# Reshaping an antibody Fv against a DUF6455 protein

Our target is a DUF6455 domain-containing protein from Shimia gijangensis, or possibly one domain of it: MKDVKKPKGYIGLMERMAEHMGIDLTQCQDELGISPFTIERMMEKCSACGESADCVSILSQPQTADSEQPPSYCCNRKVLMHLARSTAKSD

Our starting antibody Fv is: VH: EVQLVESGAEVKKPGASVKVSCKASGYTFTGYNIHWVRQAPGQRLEWMGWINPYRGRTKYSQKFQDRVTITRDTSASTAYMELSSLRSEDTAIYYCARFQSELDFDSGRLKSITLEYWGQGTLVTVSS VL: QSALTQPASVSGSPGQSITISCTGTSSEIGDYDYVSWFQQHPGKAPKLMLYDVSKRASGVSSRFSGSKSGNTASLTISGLQAEDEADYYCSSYVKKGFYVFGGGTKLTVL

Predicted structure:
């Protein structure tokens, strides 16, 4: 998401979590018409997360069947799960 | 006051091409996809495709993909639809419309408002 | 891509309720809740009435309601008025960034 405004100190964990879940955020944005402002809000929520160390640890693991769900503390959990379902229903 | 203003009516011969413009105002042009929809006289609405003006990425209806090209000029806040190899059945009103979706962070669901703002339509007449 | 299936016409008397159906496949309607409905009067651009199956666009009367069951979405207009006489189109997100309109329904108010 190089073309969106990033919060100061943001380290990209939202994009890494999406990738870990098998979500192509750029493709989702284009196909579902999600504006860059919405992506900025997701980054803002992620940058305010107090669980970044645990999130980094999860993201350092290989992808598994459990990778389809973000951790329960993730501020973007519901959104990421919805995006995953919206693209995974494709044949 | 979101507005989409399309270029004027066109009369074309079979085999020619037409390029319709859609100038946006009242909002950040690169923030919303632009869809193109046509309607032949007395016929249904047909989706032709969209452009994401932020990256220039497009998607085309399978029916039109060999003949349609959608582009944009971000400095002019304008989208374009070009249809080539025109036939008489391409006689139609061509609309641009702004696509809108918003995330509801409480539910995590996408509010897919879709096409609330439309251009006035551009009549393209193809006759010999 | 084939149009979503709508009845060609529906009629009703003032004050009555009518329902317009919109049927597709699971990939067109069943899998997602991204169904919209548009009203079009002669010579005018379409006007968005409903989105996300059942949510009303800004300024749209509560007489307009929507629902979905399986692969069929429905638009219901209660308290039918003469001004409701128009063409009505459903639309839906299809997979991989494709969109589709229904064939359209002419509503006549008798």
């Amino acid at each position: 998401m190089k073309d969106v405004k990033k919060p100061k100190g943001y380290i990209g964990l939202m994009e890494r979590m999406a990738e870990h879940m098998g979500i192509d955020l750029t493709q989702c944005q284009d196909e579902l018409g999600i504006s860059p402002f919405t992506i900025e809000r997701m980054m803002e929520k992620c940058s305010a997360c107090g669980e970044s160390a645990d999130c980094v640890s999860i993201l350092s693991q290989p992808q598994t069947a459990d990778s389809e769900q973000p951790p329960s503390y993730c501020c973007n959990r519901k959104v990421l799960m919805h995006l995953a379902r919206s693209t995974a229903k494709s044949d | 006051e979101v507005q989409l203003v399309e270029s004027g009516a066109e009369v074309k011969k079979p085999g020619a091409s037409v390029k319709v413009s859609c100038k946006a105002s009242g909002y950040t042009f690169t923030g919303y996809n632009i869809h193109w929809v046509r309607q032949a006289p007395g016929q249904r609405l047909e989706w032709m495709g969209w452009i994401n003006p932020y990256r220039g990425r497009t998607k085309y209806s399978q029916k039109f993909q060999d003949r349609v090209t959608i582009t944009r000029d971000t400095s002019a806040s304008t989208a374009y639809m070009e249809l080539s190899s025109l036939r008489s059945e391409d006689t139609a009103i061509y609309y641009c419309a702004r696509f809108q979706s918003e995330l509801d962070f409480d539910s995590g669901r996408l509010k897919s408002i879709t096409l609330e703002y439309w251009g006035q339509g551009t009549l393209v007449t193809v006759s010999s | 891509q084939s149009a979503l299936t709508q009845p060609a016409s529906v009629s009703g008397s003032p004050g009555q309720s009518i329902t317009i159906s919109c049927t597709g496949t699971s990939s067109e309607i069943g899998d997602y809740d991204y169904v919209s409905w548009f009203q079009q009067h002669p010579g005018k651009a379409p006007k968005l009435m409903l989105y996300d199956v059942s949510k009303r666009a800004s300024g749209v009367s509560s007489r307009f309601s929507g629902s979905k069951s399986g692969n069929t979405a429905s638009l219901t207009i209660s308290g039918l008025q003469a001004e409701d006489e128009a063409d009505y189109y459903c639309s839906s997100y299809v997979k991989k960034g494709f969109y589709v309109f229904g064939g359209g329904t002419k509503l006549t108010v008798l």

Let's begin with the site. The antibody straddles a loop of the target, L32 through S35, flanked on one side by acidic D30 and E31 and on the other by P36 and F37. Its heavy-chain CDR-H3 reaches across to M42 and V79, while the light chain lies near S86 and S90.

Antibody residues carry HC or LC, for heavy or light chain, and residues without a prefix belong to the target. Numbering runs sequentially along each chain. Each candidate is built on, and compared with, the best design so far, which we call the reference. All the structures and binding effects here come from computation, and none from laboratory measurement.

## HC R55S

As far as predicted binding goes, HC R55S is about neutral. The arginine in CDR-H2 forms salt bridges with D3 and D30, hydrogen-bonds to Q29 and rests against T26. Serine merely grazes D30, while LC Y93 picks up a hydrogen bond to E31. Perhaps the arginine's contacts are worth little more than the cost of immobilizing it and stripping away its water. We keep the starting design as the reference.

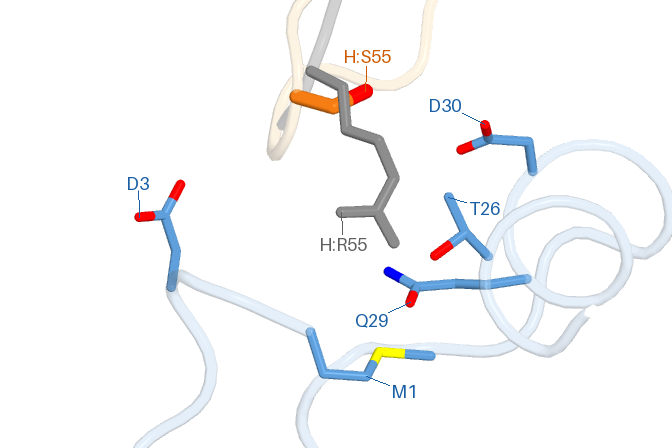
HC R55S near D3, T26, Q29 and D30, with the old side chain in gray, the new one in orange and target residues in blue. These views use one predicted model apiece and draw its polar contacts as dashes; the description keeps to bonds found in a majority of the models.

## HC N33Y

HC N33Y is predicted to weaken binding greatly. The asparagine in CDR-H1 hydrogen-bonds to the backbone of D30, and with tyrosine there, the antibody cannot be placed reliably on the target. A large ring may not fit among these neighbors, so we leave the reference alone.

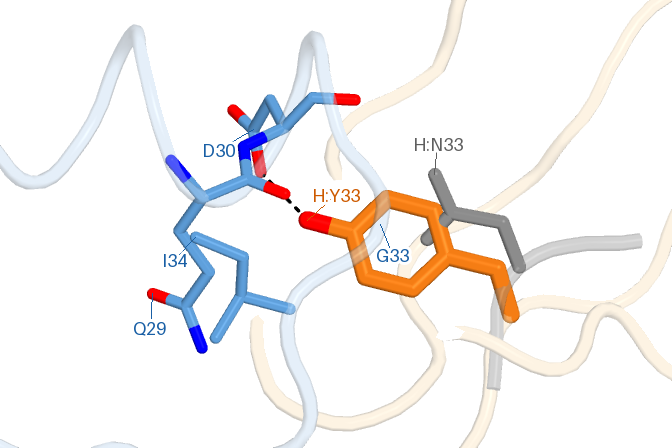
HC N33Y beside Q29, D30, G33 and I34.

## HC W50Y

The HC W50Y variant looks like a far worse binder than the reference in the prediction. Tryptophan in CDR-H2 lies against D30 and E31, whereas tyrosine yields no dependable complex. Its different shape and projecting hydroxyl may suit this space poorly. We set it aside.

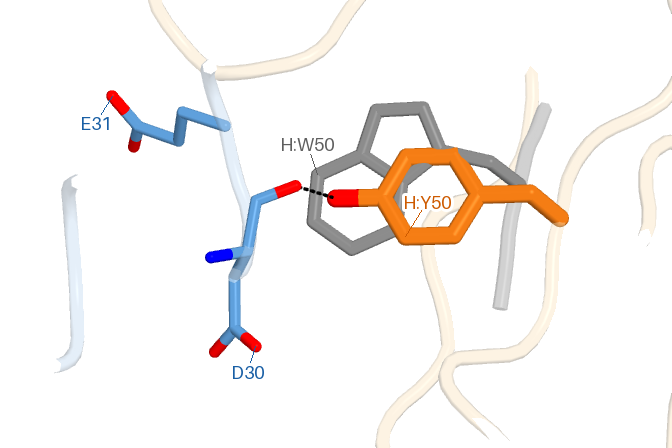
HC W50Y next to D30 and E31.

## LC K95N

According to the structural model, LC K95N sharply decreases binding. This CDR-L3 lysine rests against S90, and with asparagine the binding arrangement becomes uncertain. Lost reach or charge could matter, although so modest a contact hardly explains the size of the drop. The lysine stays.

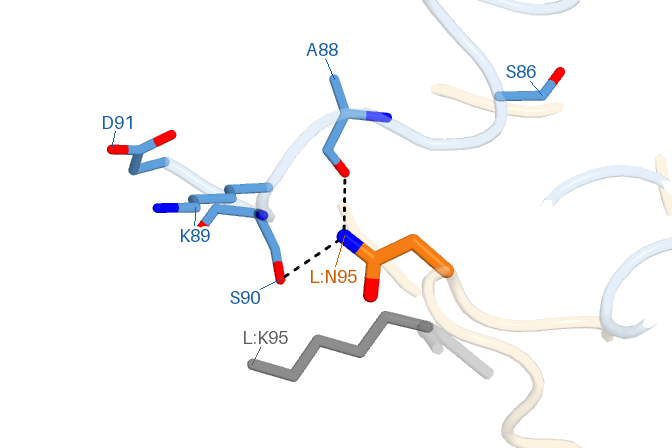
LC K95N near S86, K89, S90 and D91.

## LC Y93F

We annotate LC Y93F as affinity-reducing in the model. The CDR-L3 tyrosine sits against L32, and phenylalanine gives no trustworthy pose despite keeping the ring. Only the hydroxyl is missing, which suggests that it matters, perhaps through nearby E31. We retain tyrosine.

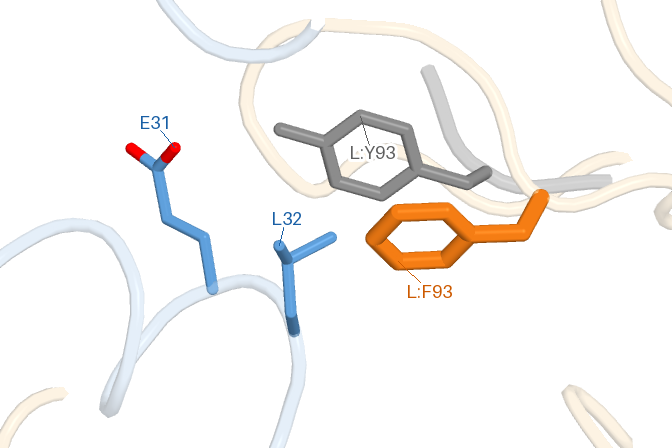
LC Y93F alongside E31 and L32.

## HC S101M

Introducing HC S101M is expected to lower binding. Serine in CDR-H3 hydrogen-bonds to the backbone of L32 and G33. Methionine is longer and has no hydroxyl, and the model finds no convincing placement with it. Exposed backbone probably calls for a small polar partner, and the reference keeps its serine.

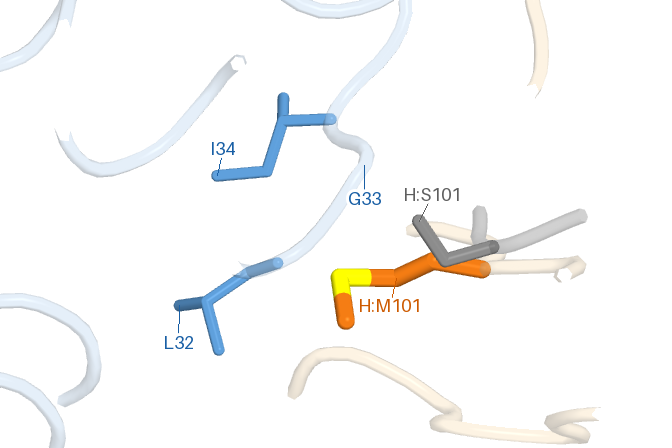
HC S101M by L32, G33 and I34.

## HC N33Y/W50H/R55S

For predicted binding, HC N33Y/W50H/R55S is beneficial, and it becomes our reference. Where asparagine bonded to the D30 backbone, HC Y33 now spreads over Q29, D30 and G33 and hydrogen-bonds to D30. HC H50 only brushes D30, giving up the tryptophan's packing, and HC S55 touches D3.

The neighbors adjust too. HC R57 takes over a salt bridge to D3 and contact with T26, and HC Y54 bonds to the K5 backbone. Meanwhile, HC N52 loses its bond to D30, LC Y34 its bond to H82, and LC Y32 its contact with S86.

Remember that HC N33Y alone fares very badly and HC R55S alone changes little. A plausible reading is that the smaller histidine makes room for the tyrosine, but without testing HC W50H separately, we can credit only the combination.

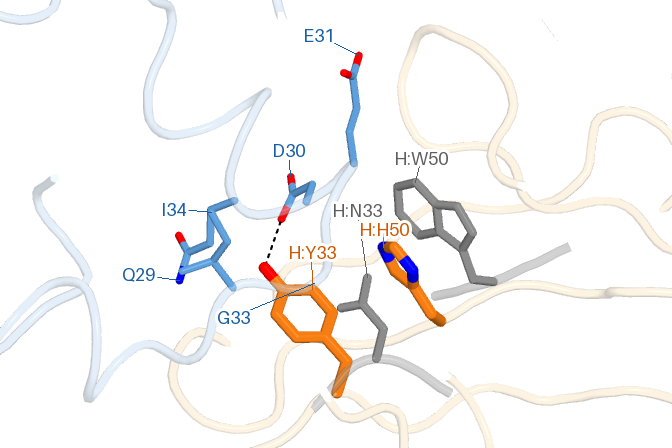
HC N33Y/W50H with Q29, D30, E31 and G33.

## HC F99L / LC Y93A

HC F99L with LC Y93A weakens modelled binding substantially. Leucine in CDR-H3 still meets G33, as phenylalanine does, but alanine abandons the tyrosine's packing against E31 and L32. Further away, HC Y54, HC R57 and LC K95 lose contacts with K5, T26 and D91, respectively. The missing tyrosine is a natural suspect, though the leucine may contribute. We keep neither replacement.

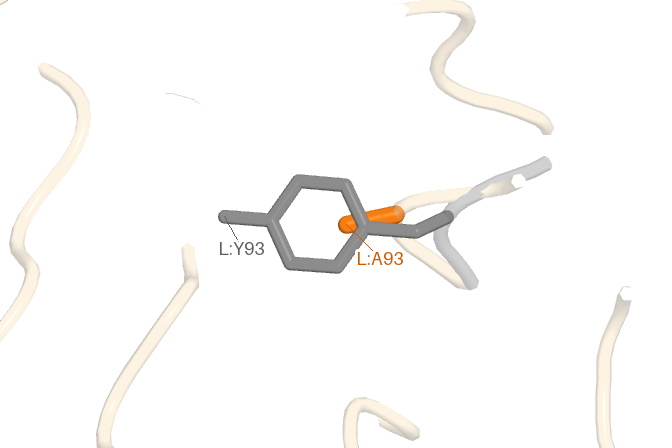
LC Y93A, with the old binder laid onto the new pose and no target residue near enough to draw.

## HC G31S

The HC G31S variant looks like a much poorer binder than the reference, by prediction. This CDR-H1 glycine hydrogen-bonds to S35 through its backbone, and serine leaves the pose unresolved. Glycine may permit a close approach, or a backbone shape, that is costly with a side chain. The reference stands.

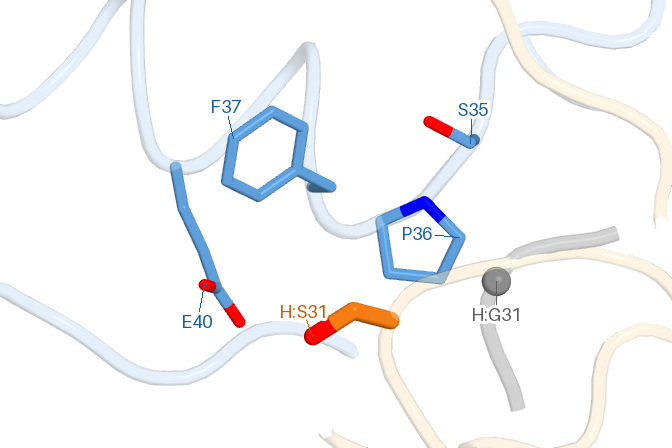
HC G31S facing S35, P36 and F37.

## HC Y54L

According to the model, HC Y54L increases binding, so we carry it forward. Leucine preserves this CDR-H2 position's packing against D3, V4 and P36, while giving up the bond to the K5 backbone. HC Y32 now meets F37, and LC Y34 regains its bond to H82, although HC R57 loses its salt bridge to D3. Valine and proline offer a nonpolar surface, and a compact hydrophobic side chain may settle there more comfortably than tyrosine.

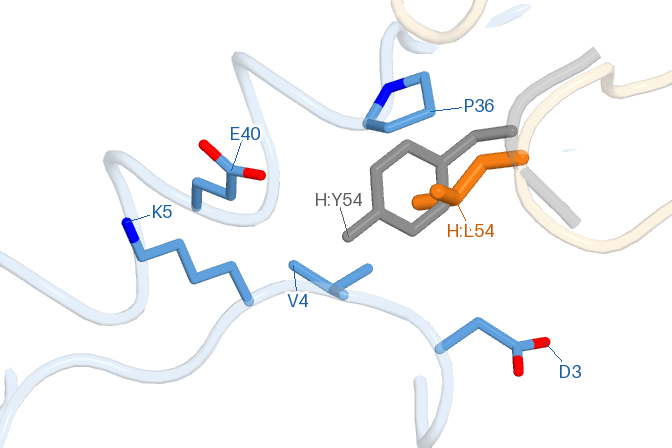
HC Y54L against D3, V4, K5 and P36.

## HC G31S / LC F98R

Our computed annotation for HC G31S with LC F98R is strongly affinity-reducing. Serine loses the backbone bond to S35 and only skims S35, P36 and F37. Neither LC F98 nor the arginine holds a consistent target contact. HC T28 also leaves F37, LC Y34 loses its bond to H82, and LC K95 leaves S90. The serine could account for the drop, so we learn little about the arginine, and we discard both.

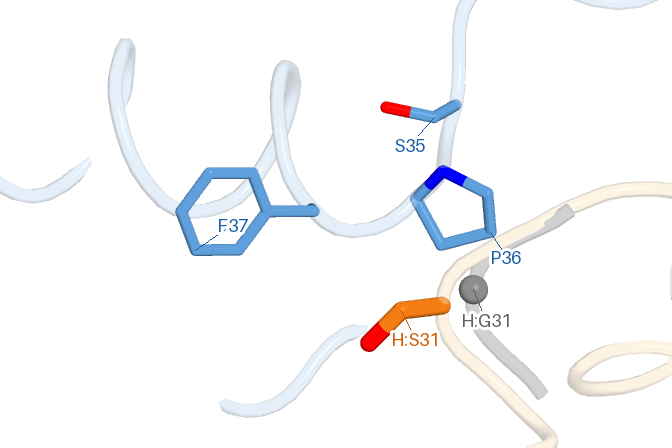
HC G31S near S35, P36 and F37.

## HC T30I/L110I

Introducing HC T30I/L110I should raise binding, the model says, and this candidate becomes the reference. HC I30, in CDR-H1, grazes P36 just as threonine did. HC I110, in CDR-H3, keeps the leucine's contacts with L32 and I34. HC R109 gains packing against H82, while HC Y33 loses packing on Q29 and LC Y34 lets go of L32 and H82. Isoleucine may fit these nonpolar surfaces better, but the contacts offer no clear explanation, and we cannot separate the two replacements.

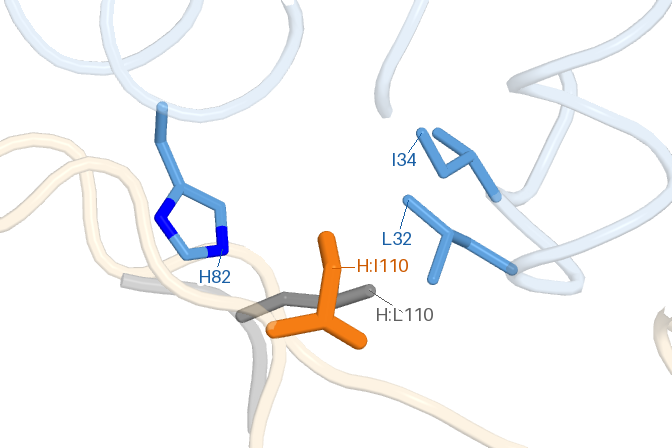
HC L110I with L32, I34 and H82.

## HC G31S/I113L/L115F

Where predicted binding is concerned, HC G31S/I113L/L115F is detrimental. This time serine preserves the backbone bond to S35. In CDR-H3, HC L113 newly reaches L32 while HC I110 loses that contact, and HC F115, like the leucine before it, has no lasting hold on the target. HC S101 still touches G33 but no longer bonds to its backbone. The companion replacements may cushion the serine, yet the candidate falls short and we move on without it.

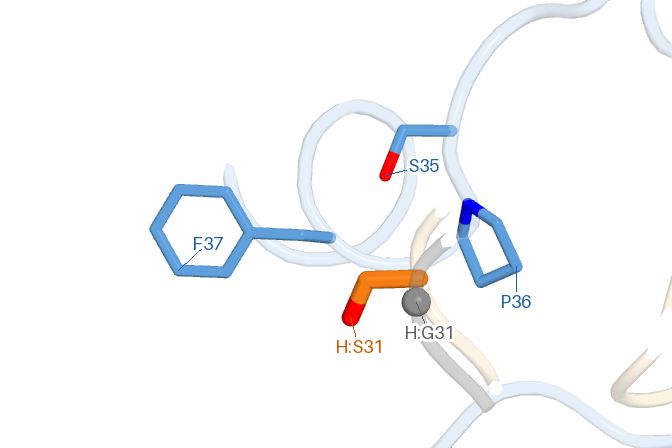
HC G31S beside S35, P36 and F37.

## HC G31S / LC Y93H

HC G31S with LC Y93H is computed to weaken binding severely. Serine again loses the S35 bond, and HC T28 slips off F37. Histidine retains the tyrosine's bond to the E31 backbone and its packing on L32, but no longer packs against E31. With the serine present, we cannot judge histidine on its own. The reference is unchanged.

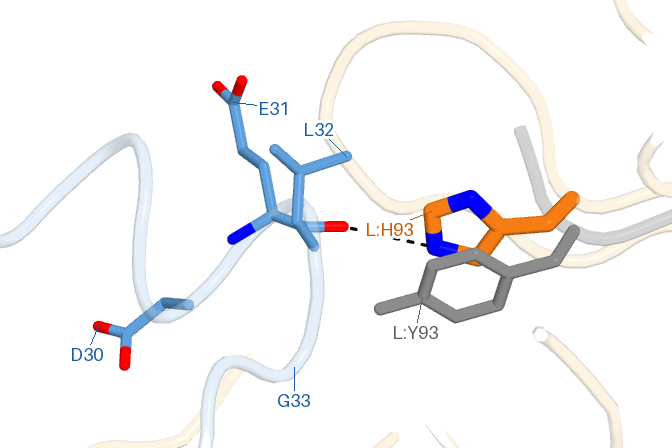
LC Y93H near D30, E31, L32 and G33.

## HC G31S

Alone on the current reference, the HC G31S variant again looks like a far weaker predicted binder. The S35 bond gives way to glancing contacts, HC T28 leaves F37, and HC Y33 stops packing against D30 and G33. That suggests even a small side chain disturbs how CDR-H1 sits as a whole. We keep glycine.

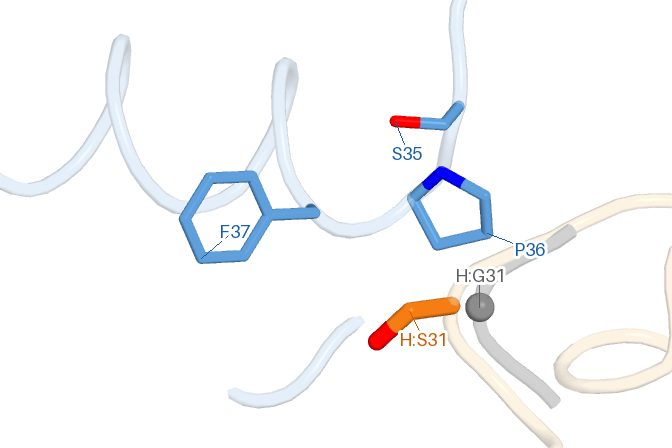
HC G31S opposite S35, P36 and F37.

## The resulting design

The best design overall carries HC T30I/N33Y/W50H/Y54L/R55S/L110I and the original light chain. It is predicted to bind far better than the start, with a confidently modelled interface.

Here is its sequence: VH: EVQLVESGAEVKKPGASVKVSCKASGYTFIGYYIHWVRQAPGQRLEWMGHINPLSGRTKYSQKFQDRVTITRDTSASTAYMELSSLRSEDTAIYYCARFQSELDFDSGRIKSITLEYWGQGTLVTVSS VL: QSALTQPASVSGSPGQSITISCTGTSSEIGDYDYVSWFQQHPGKAPKLMLYDVSKRASGVSSRFSGSKSGNTASLTISGLQAEDEADYYCSSYVKKGFYVFGGGTKLTVL

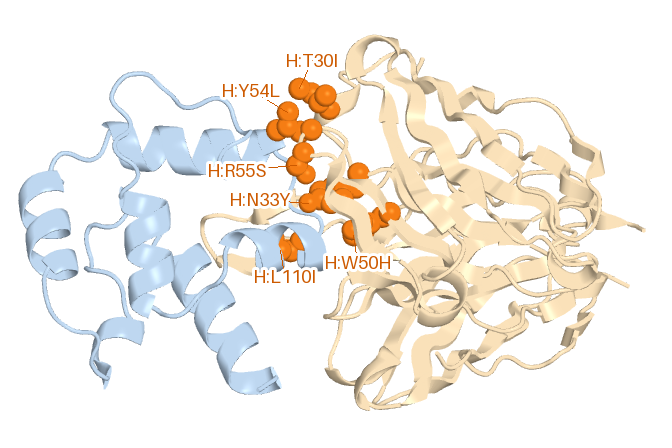
The final complex, with the target in pale blue, the antibody in pale orange and side chains that differ from the start as orange spheres.

## What this target wants

The predictions favor a close fit around the stretch from D30 to F37. They want glycine at HC 31 against S35, a small hydrogen-bonding serine at HC 101 against G33, and tyrosine at LC 93 over E31 and L32. Tyrosine at HC 33 engages Q29 and D30, but is favored only in the company of HC H50 and HC S55. With HC R57 pairing with D30, arginine at HC 55 appears dispensable.

Around that center, they favor hydrophobic side chains: leucine at HC 54 for V4 and P36, and isoleucine at HC 110 for L32 and I34, tested together with HC I30. HC L103 and HC F105 cover M42 and V79 and HC R109 meets H82, though none of these is varied. Lysine is preferred over asparagine at LC 95, beside S86 and S90.

The predictions argue against serine at HC 31, methionine at HC 101, losing the hydroxyl at LC 93, and introducing tyrosine alone at HC 33 or HC 50. At this site, they favor choosing neighboring side chains together.